The target is a DUF4346 domain-containing protein from Cyanophyceae, possibly just one domain of it.

Target sequence: MLDPVSDPTAPIRTEPKATDLDWRQQLVQLDNELSKRPIALDPGGYFVIYLDREAKLICAKHYTNTINEKGLAVDPATGKPIPVRGKVERVPTRTFQGRTAKELAAEVLERTRPCPVTYLDHAAYLGREFQKAEAALLSGQDYIQD

Starting binder, a 63-residue minibinder: SSARELVRAVIDYMRELGRQGVISREEARRYIRRLIEAERNGTPEEAIEEAARVLLEVVASQR

Backbone model:
């Protein structure tokens, strides 16, 4: 959790809770403490997020990772390691859609066994990106996935 | 173990969100019960998976 400090000589408030709602900063702290692995290697796979402005939908294409006995992500069709940079065009296993970030998350979570998101930092990242995409859809601004 | 620490971090986060009013206290209690049950009834990996599901659900529901 990051405290807002603008002046190191200022007194530190003992109970900033009612005026310091920084859940996103708390998630960044959790993400930093838990992030020991690249999100791209989550055994559940990874997502490419985009907007369908005509349908007014937030969309997420899901791609699988298959993790071999050595802990490497491999292409399930060839058994060969998947390049970290992802230059090979892949076919998504599924596309999820929602009108809101909440609906999209519910779609991702409802039908999937095994869970497509198994790393905590990946889960937090996706939630933030779904919210960012929803905000871009509503405002008419471009969405660029980080 | 690190799995227990991670699940407990998510539990603590849910408690804090409930305290701050970001989610209702009832919602926070439901999430915490899910996490405790997953920790009690499953493998460490299954408990972390449930924590990931709770996190995605909660973070995606906030504006």
């Amino acid at each position: 959790m990051l405290d807002p400090v603008s002046d190191p000589t200022a007194p530190i408030r003992t109970e900033p809770k009612a005026t310091d709602l920084d859940w996103r900063q708390q998630l960044v702290q959790l993400d930093n403490e838990l992030s020991k692995r690249p999100i791209a290697l989550d055994p559940g796979g990874y997502f490419v997020i985009y907007l369908d402005r005509e349908a007014k939908l937030i969309c997420a294409k899901h791609y699988t990772n298959t993790i071999n006995e050595k802990g490497l992500a491999v292409d399930p069709a060839t058994g060969k390691p998947i390049p970290v940079r992802g230059k090979v065009e892949r076919v998504p296993t599924r596309t999820f859609q929602g009108r809101t970030a909440k609906e999209l998350a519910a779609e991702v979570l409802e039908r999937t066994r095994p869970c497509p998101v198994t790393y905590l930092d990946h889960a937090a990242y996706l939630g933030r990106e779904f919210q960012k995409a929803e905000a871009a859809l509503l405002s008419g601004q471009d969405y660029i996935q980080d | 173990s690190s799995a227990r620490e991670l699940v407990r971090a998510v539990i603590d986060y849910m408690r804090e969100l409930g305290r701050q009013g970001v989610i209702s206290r009832e919602e926070a209690r439901r999430y915490i019960r899910r996490l405790i049950e997953a920790e009690r009834n499953g493998t460490p990996e299954e408990a972390i998976e449930e924590a990931a599901r709770v996190l995605l659900e909660v973070v995606a529901s906030q504006r």

The site is largely helical and nonpolar, including the target's Trp23, Leu27, Ala105, Leu109, Leu120, Ala123 and Phe130, with loop residues such as Arg111 and Cys115 alongside. The binder meets it with helices 1 and 3. All structures and effects on binding here are computed, and none has been tested experimentally.

Each round substitutes binder residues in the working design, the best so far, and is compared with it.

## Round 1: positions 49 and 57

What does Glu49Tyr/Glu57Asp do in helix 3?

Prediction: It greatly impairs binding. Glu49 originally touches the target's Cys115 and hydrogen-bonds to its backbone, while Glu57 rests against target Leu109. The variant cannot be placed reliably, and neither substitution can be singled out.

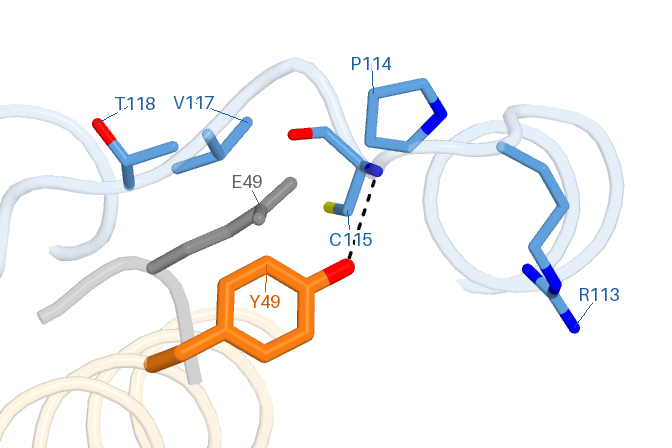
Glu49Tyr near target Cys115 and Thr118, with the old side chain gray, the new one orange and target residues blue. The close-ups each come from a single predicted structure, whose polar contacts are dashed; the discussion ignores those that don't recur across predictions.

## Round 2: positions 16 and 55

How does Glu16Pro/Leu55Gln fare?

Prediction: The pair is strongly disfavored. Gln55 keeps leucine's contact with target Leu120 and adds Ala123 and Ala124, but brings a polar amide into nonpolar surroundings. Position 16 makes no lasting contact, though proline could disrupt helix 1. The binder shifts, its Glu27 gaining a salt bridge to target Lys102 and its Tyr13 leaving target Leu27.

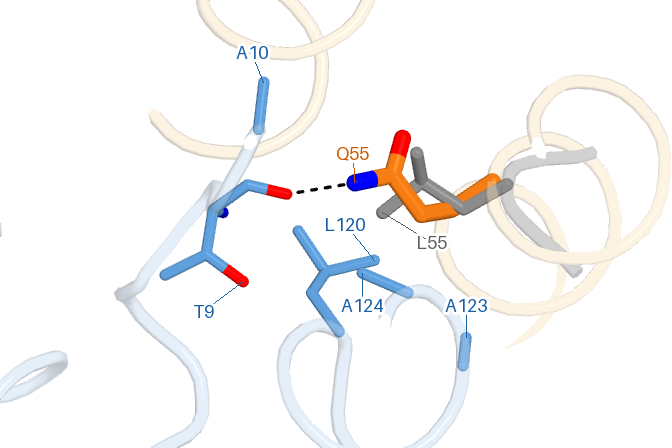
Leu55Gln near target Leu120, Ala123 and Ala124, with the old binder overlaid on the new pose.

## Round 3: position 19

Does Arg19Gln, in helix 1, matter?

Prediction: The variant is less likely to bind. Neither side chain touches the target consistently, so the effect may be indirect: the binder moves, and Tyr13 again loses target Leu27.

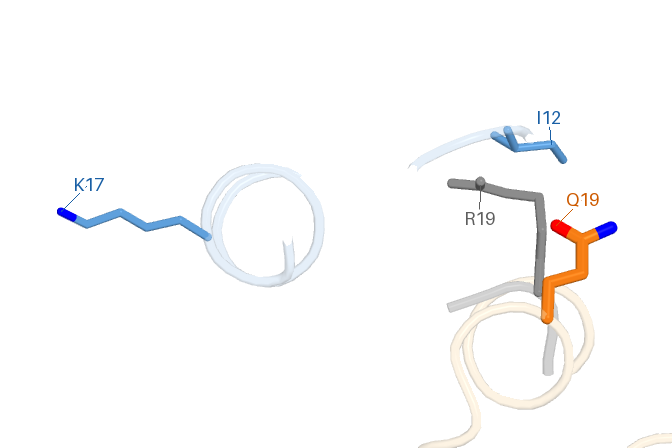
Arg19Gln with target Ile12 and Lys17.

## Round 4: positions 52 and 63

What follows from Ala52Arg/Arg63Glu?

Prediction: The pair is highly deleterious, leaving no dependable pose. Ala52 grazes the target's Val117 to Leu120 and Ala123, where arginine may not fit. Terminal Arg63 forms a salt bridge with target Glu134, which glutamate would be expected to repel. Either could be responsible.

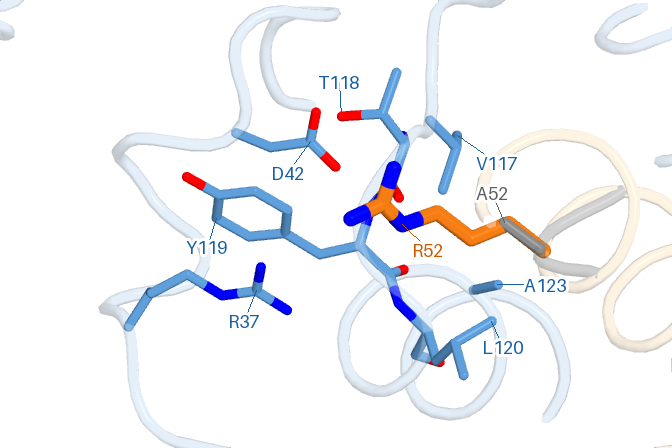
Ala52Arg near target Thr118, Tyr119 and Leu120, overlaid on the earlier pose.

## Round 5: position 17

What happens with Leu17Tyr in helix 1?

Prediction: Binding becomes much less likely. Neither residue has a stable target contact. The binder repositions and its Ser61 leaves target Lys102, but the contacts do not explain so large an effect.

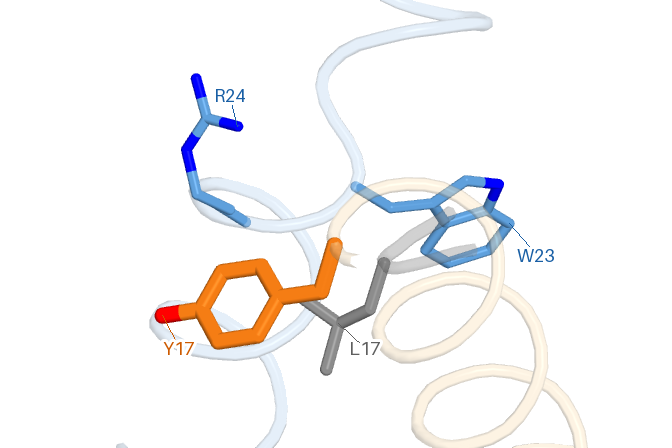
Leu17Tyr with target Trp23 and Arg24.

## Round 6: position 60

How does Ala60Phe behave near the end of helix 3?

Prediction: It severely impairs binding. Ala60 lies against target Ala101 and makes a backbone hydrogen bond to target Gln131. With phenylalanine no convincing complex emerges, suggesting that such a close approach leaves no room for a ring.

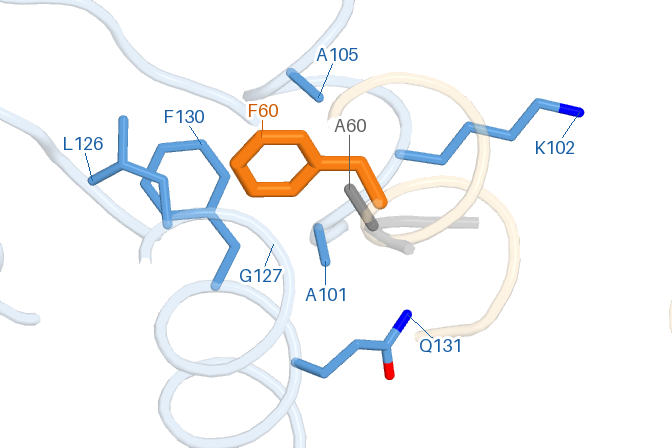
Ala60Phe near target Ala101, Lys102 and Gln131, overlaid on the earlier pose.

## Round 7: position 60

And Ala60Val?

Prediction: The calculation disfavors it, though less heavily. Valine keeps alanine's contacts and adds target Lys102, Ala105, Gly127 and Phe130. However, the binder shifts, separating its Leu56 from Phe130 and its Ser61 from Lys102. Even modest bulk seems to displace the helix.

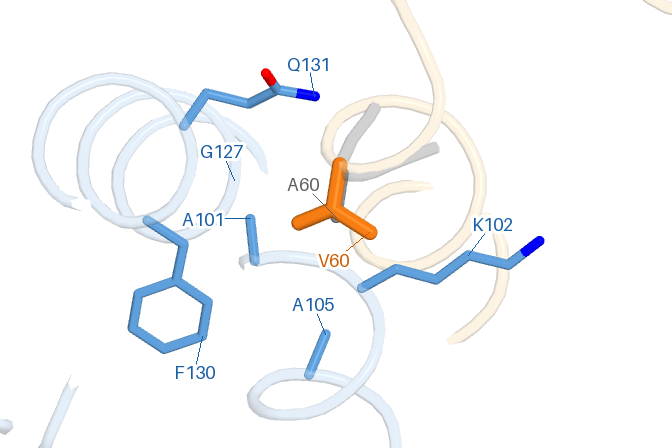
Ala60Val near target Ala101, Ala105 and Phe130, with the old binder overlaid on the new pose.

## Round 8: positions 53 and 60

What is the effect of Arg53Glu/Ala60Ser?

Prediction: Binding is far less likely, and the binder's placement is uncertain. Arg53 lies against target Leu109 and Cys115 and donates a hydrogen bond to the Leu109 backbone, which a glutamate side chain cannot do. Serine adds polarity beside target Ala101. Their separate effects are unknown.

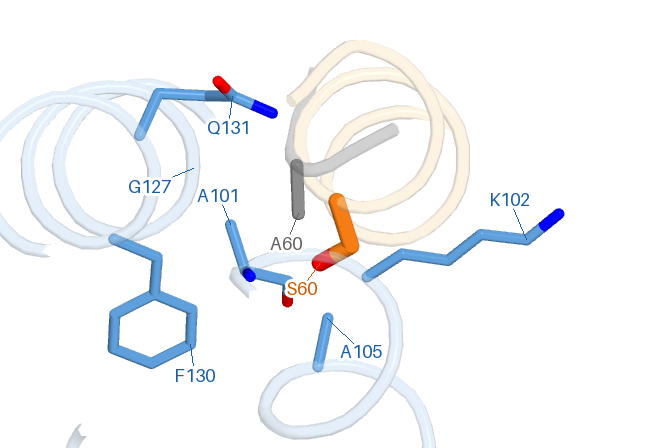
Ala60Ser near target Ala101 and Gln131, overlaid on the earlier pose.

## Round 9: positions 20 and 49

How does Gln20Ile/Glu49Trp compare?

Prediction: It is deleterious. Trp49 trades glutamate's contact and hydrogen bond with target Cys115 for contact with Thr118. Position 20, previously free, now brushes target Gln26. In the altered pose, binder Tyr13 reaches target Leu30 and binder Val22 reaches target Trp23, apparently without compensating.

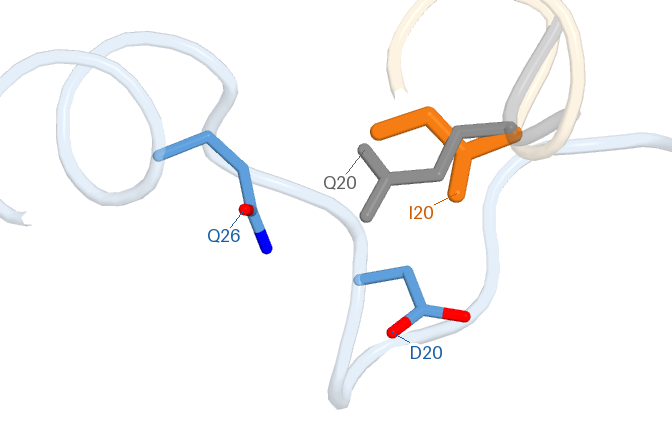
Gln20Ile near target Asp20 and Gln26, with the old binder overlaid on the new pose.

## Round 10: positions 9 and 56

What does Ala9Thr/Leu56Ala do?

Prediction: The calculation strongly disfavors it and finds no reliable pose. Ala9 only skims target Leu30, whereas Leu56 nestles among target Ala105, Leu109, Ala123, Leu126 and Phe130. Emptying that hydrophobic pocket is the likelier cause, although the threonine may contribute.

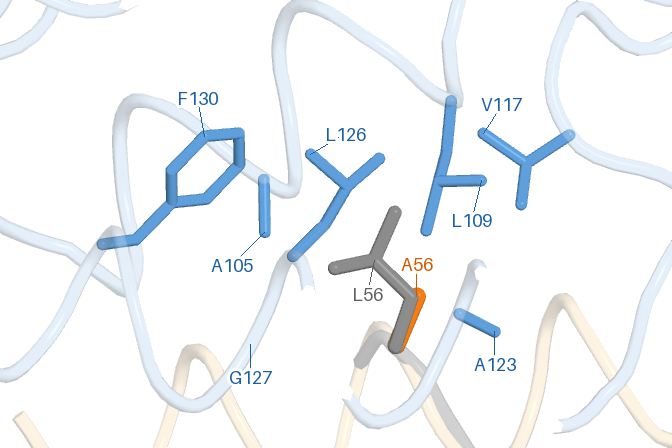
Leu56Ala among target Leu109, Leu126 and Phe130, overlaid on the earlier pose.

## Round 11: position 53

What comes of Arg53Lys?

Prediction: Binding is sharply impaired. Lysine still touches target Leu109 and Cys115 and is no longer close to the positive Arg113, but it loses the hydrogen bond to the Leu109 backbone. Arginine's reach and hydrogen-bonding geometry probably matter more than its charge.

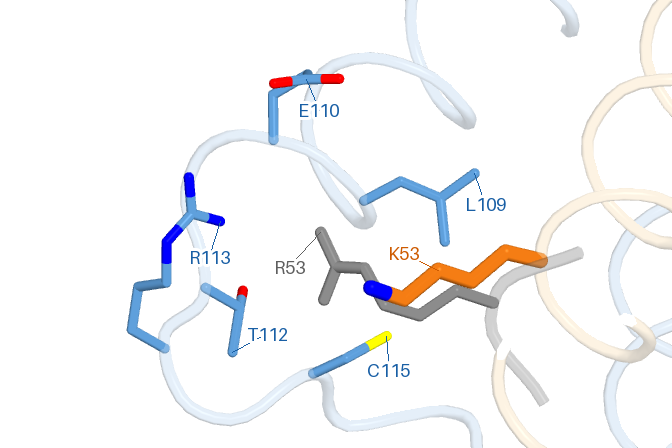
Arg53Lys near target Leu109, Arg113 and Cys115.

## Round 12: position 51

How does Ala51Met fare in helix 3?

Prediction: It makes binding less likely. Methionine turns a glancing contact with target Leu120 into a full one, and binder Leu17 meets target Trp23 as the pose changes. These added contacts do not account for the decline.

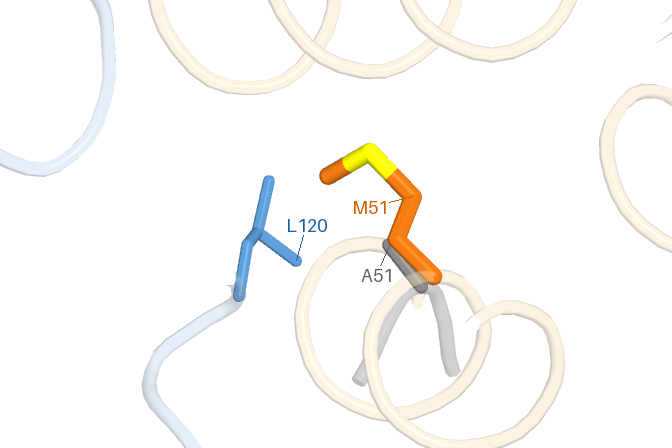
Ala51Met beside target Leu120.

## Round 13: position 59

What does Val59Ile do in helix 3?

Prediction: It improves binding. Isoleucine retains valine's contacts with target Gly127 and Arg128 and extends to Ala124, plausibly filling space above the small alanine and glycine. The binder also resettles, bringing its Arg53 against target Arg111. This variant becomes the working design.

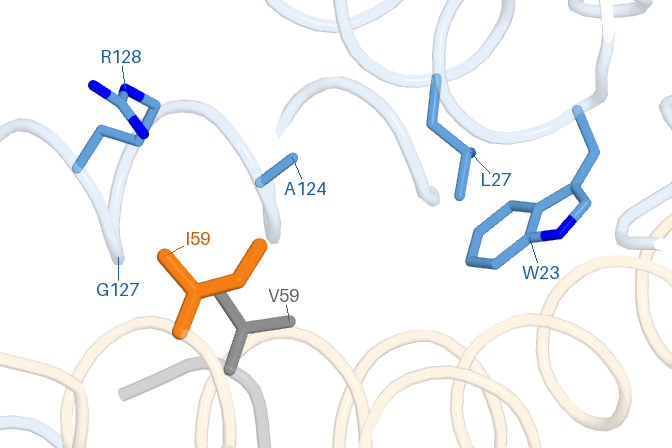
Val59Ile near target Ala124, Gly127 and Arg128.

## Round 14: position 56

What happens with Leu56Phe?

Prediction: It is disfavored. The ring keeps leucine's partners and adds target Val108, Val117 and Gly127, but the binder moves. Its Arg53 loses the hydrogen bond to target Leu109, and its Glu50 loses a salt bridge that the working design makes with target Arg111. Phenylalanine may overfill the pocket.

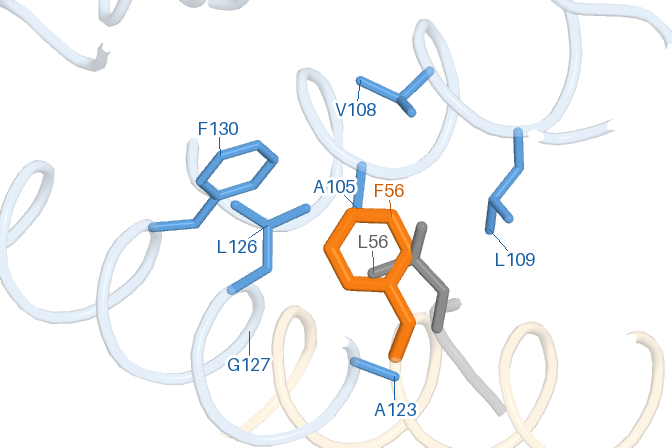
Leu56Phe among target Val108, Leu109, Leu126 and Phe130.

## Round 15: position 53

How does Arg53Lys behave with Ile59 present?

Prediction: It is deleterious here too, though less so. Lysine keeps target Leu109 and Cys115 but loses the backbone hydrogen bond and the Arg111 contact. The shifted pose moves binder Arg34 away from Arg111's like charge, yet also breaks Glu50's salt bridge. The missing hydrogen bond is common to both lysine variants.

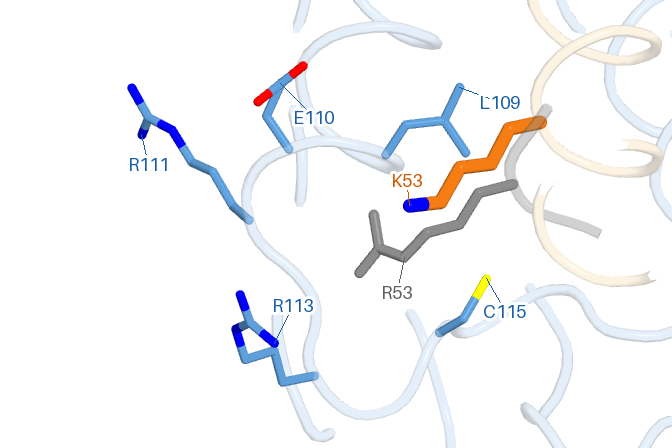
Arg53Lys near target Leu109, Arg111 and Cys115.

## Round 16: positions 1 and 6

What is the effect of Ser1Pro/Leu6Gln?

Prediction: The pair is beneficial and joins Ile59 in the working design. Position 1 has no persistent target contact either way, and Gln6, in helix 1, touches target Leu120 as leucine does. The contacts leave the gain unexplained, and neither substitution can take sole credit.

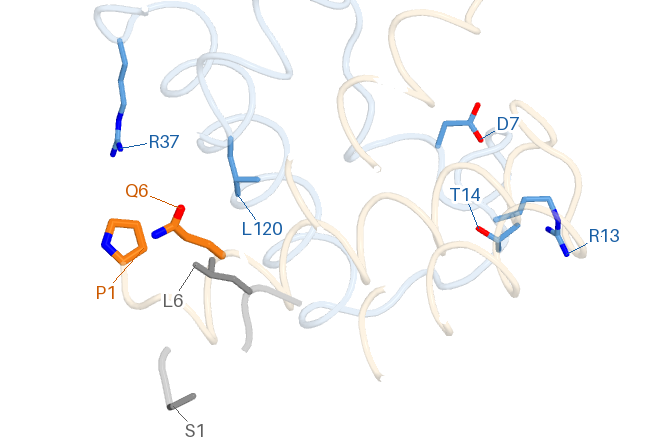
Ser1Pro/Leu6Gln with target Arg37 and Leu120.

## Round 17: position 55

How does Leu55Phe fare?

Prediction: It makes binding much less likely. Leu55 now touches target Leu120 and Ala124. Phenylalanine adds Ala123, but binder Ala60 loses target Ala101. As the glutamine variant also hints, this spot may need both leucine's shape and its nonpolar character.

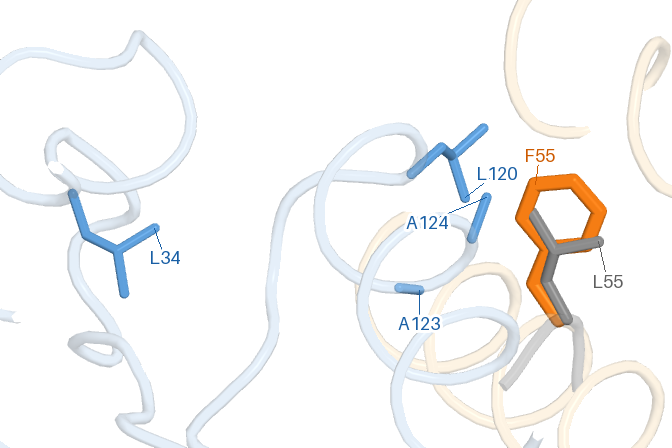
Leu55Phe near target Leu120, Ala123 and Ala124.

## The resulting design

The best design carries Ser1Pro/Leu6Gln/Val59Ile. By the model, it is far more likely to bind than the starting binder, and its interface is confidently predicted.

Final sequence: PSAREQVRAVIDYMRELGRQGVISREEARRYIRRLIEAERNGTPEEAIEEAARVLLEVIASQR

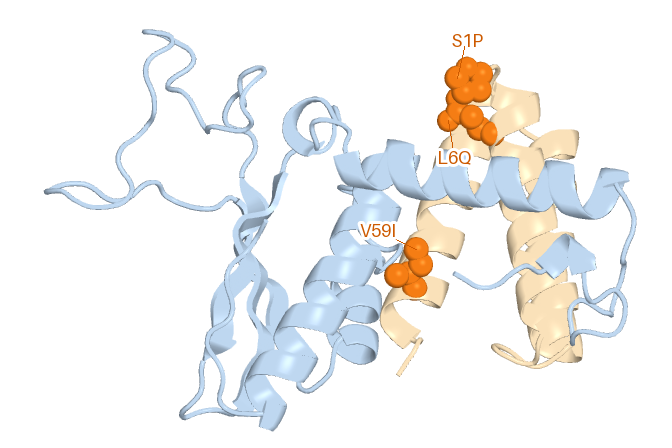
The final complex, with the target pale blue, the binder pale orange and side chains that differ from the start as orange spheres.

## What this target wants

The predictions favor an interface carried by binder helix 3, with medium-sized aliphatic side chains: Leu55 against target Leu120 and Ala124, Leu56 in the pocket lined by Leu109, Leu126 and Phe130, and Ile59 over Ala124, Gly127 and Arg128. They favor a small alanine at 60, where the binder's backbone hydrogen-bonds to target Lys102 and Gln131, and arginine at 53 to reach the target's Leu109 backbone.

Around this core, binder Glu49 touches target Cys115 and binder Glu50 pairs with target Arg111. Helix 1 adds Gln6 and Val10 against target Leu120, Tyr13 against Leu27 and Glu16 against Trp23, though these supporting roles are not tested individually.

The calculations argue against phenylalanine at 55, 56 or 60, valine at 60, methionine at 51 and lysine at 53. Even positions without steady contacts, such as 17 and 19, call for care. Extra contacts alone are a poor guide, since a larger side chain can gain neighbors while costing the binder its hold elsewhere.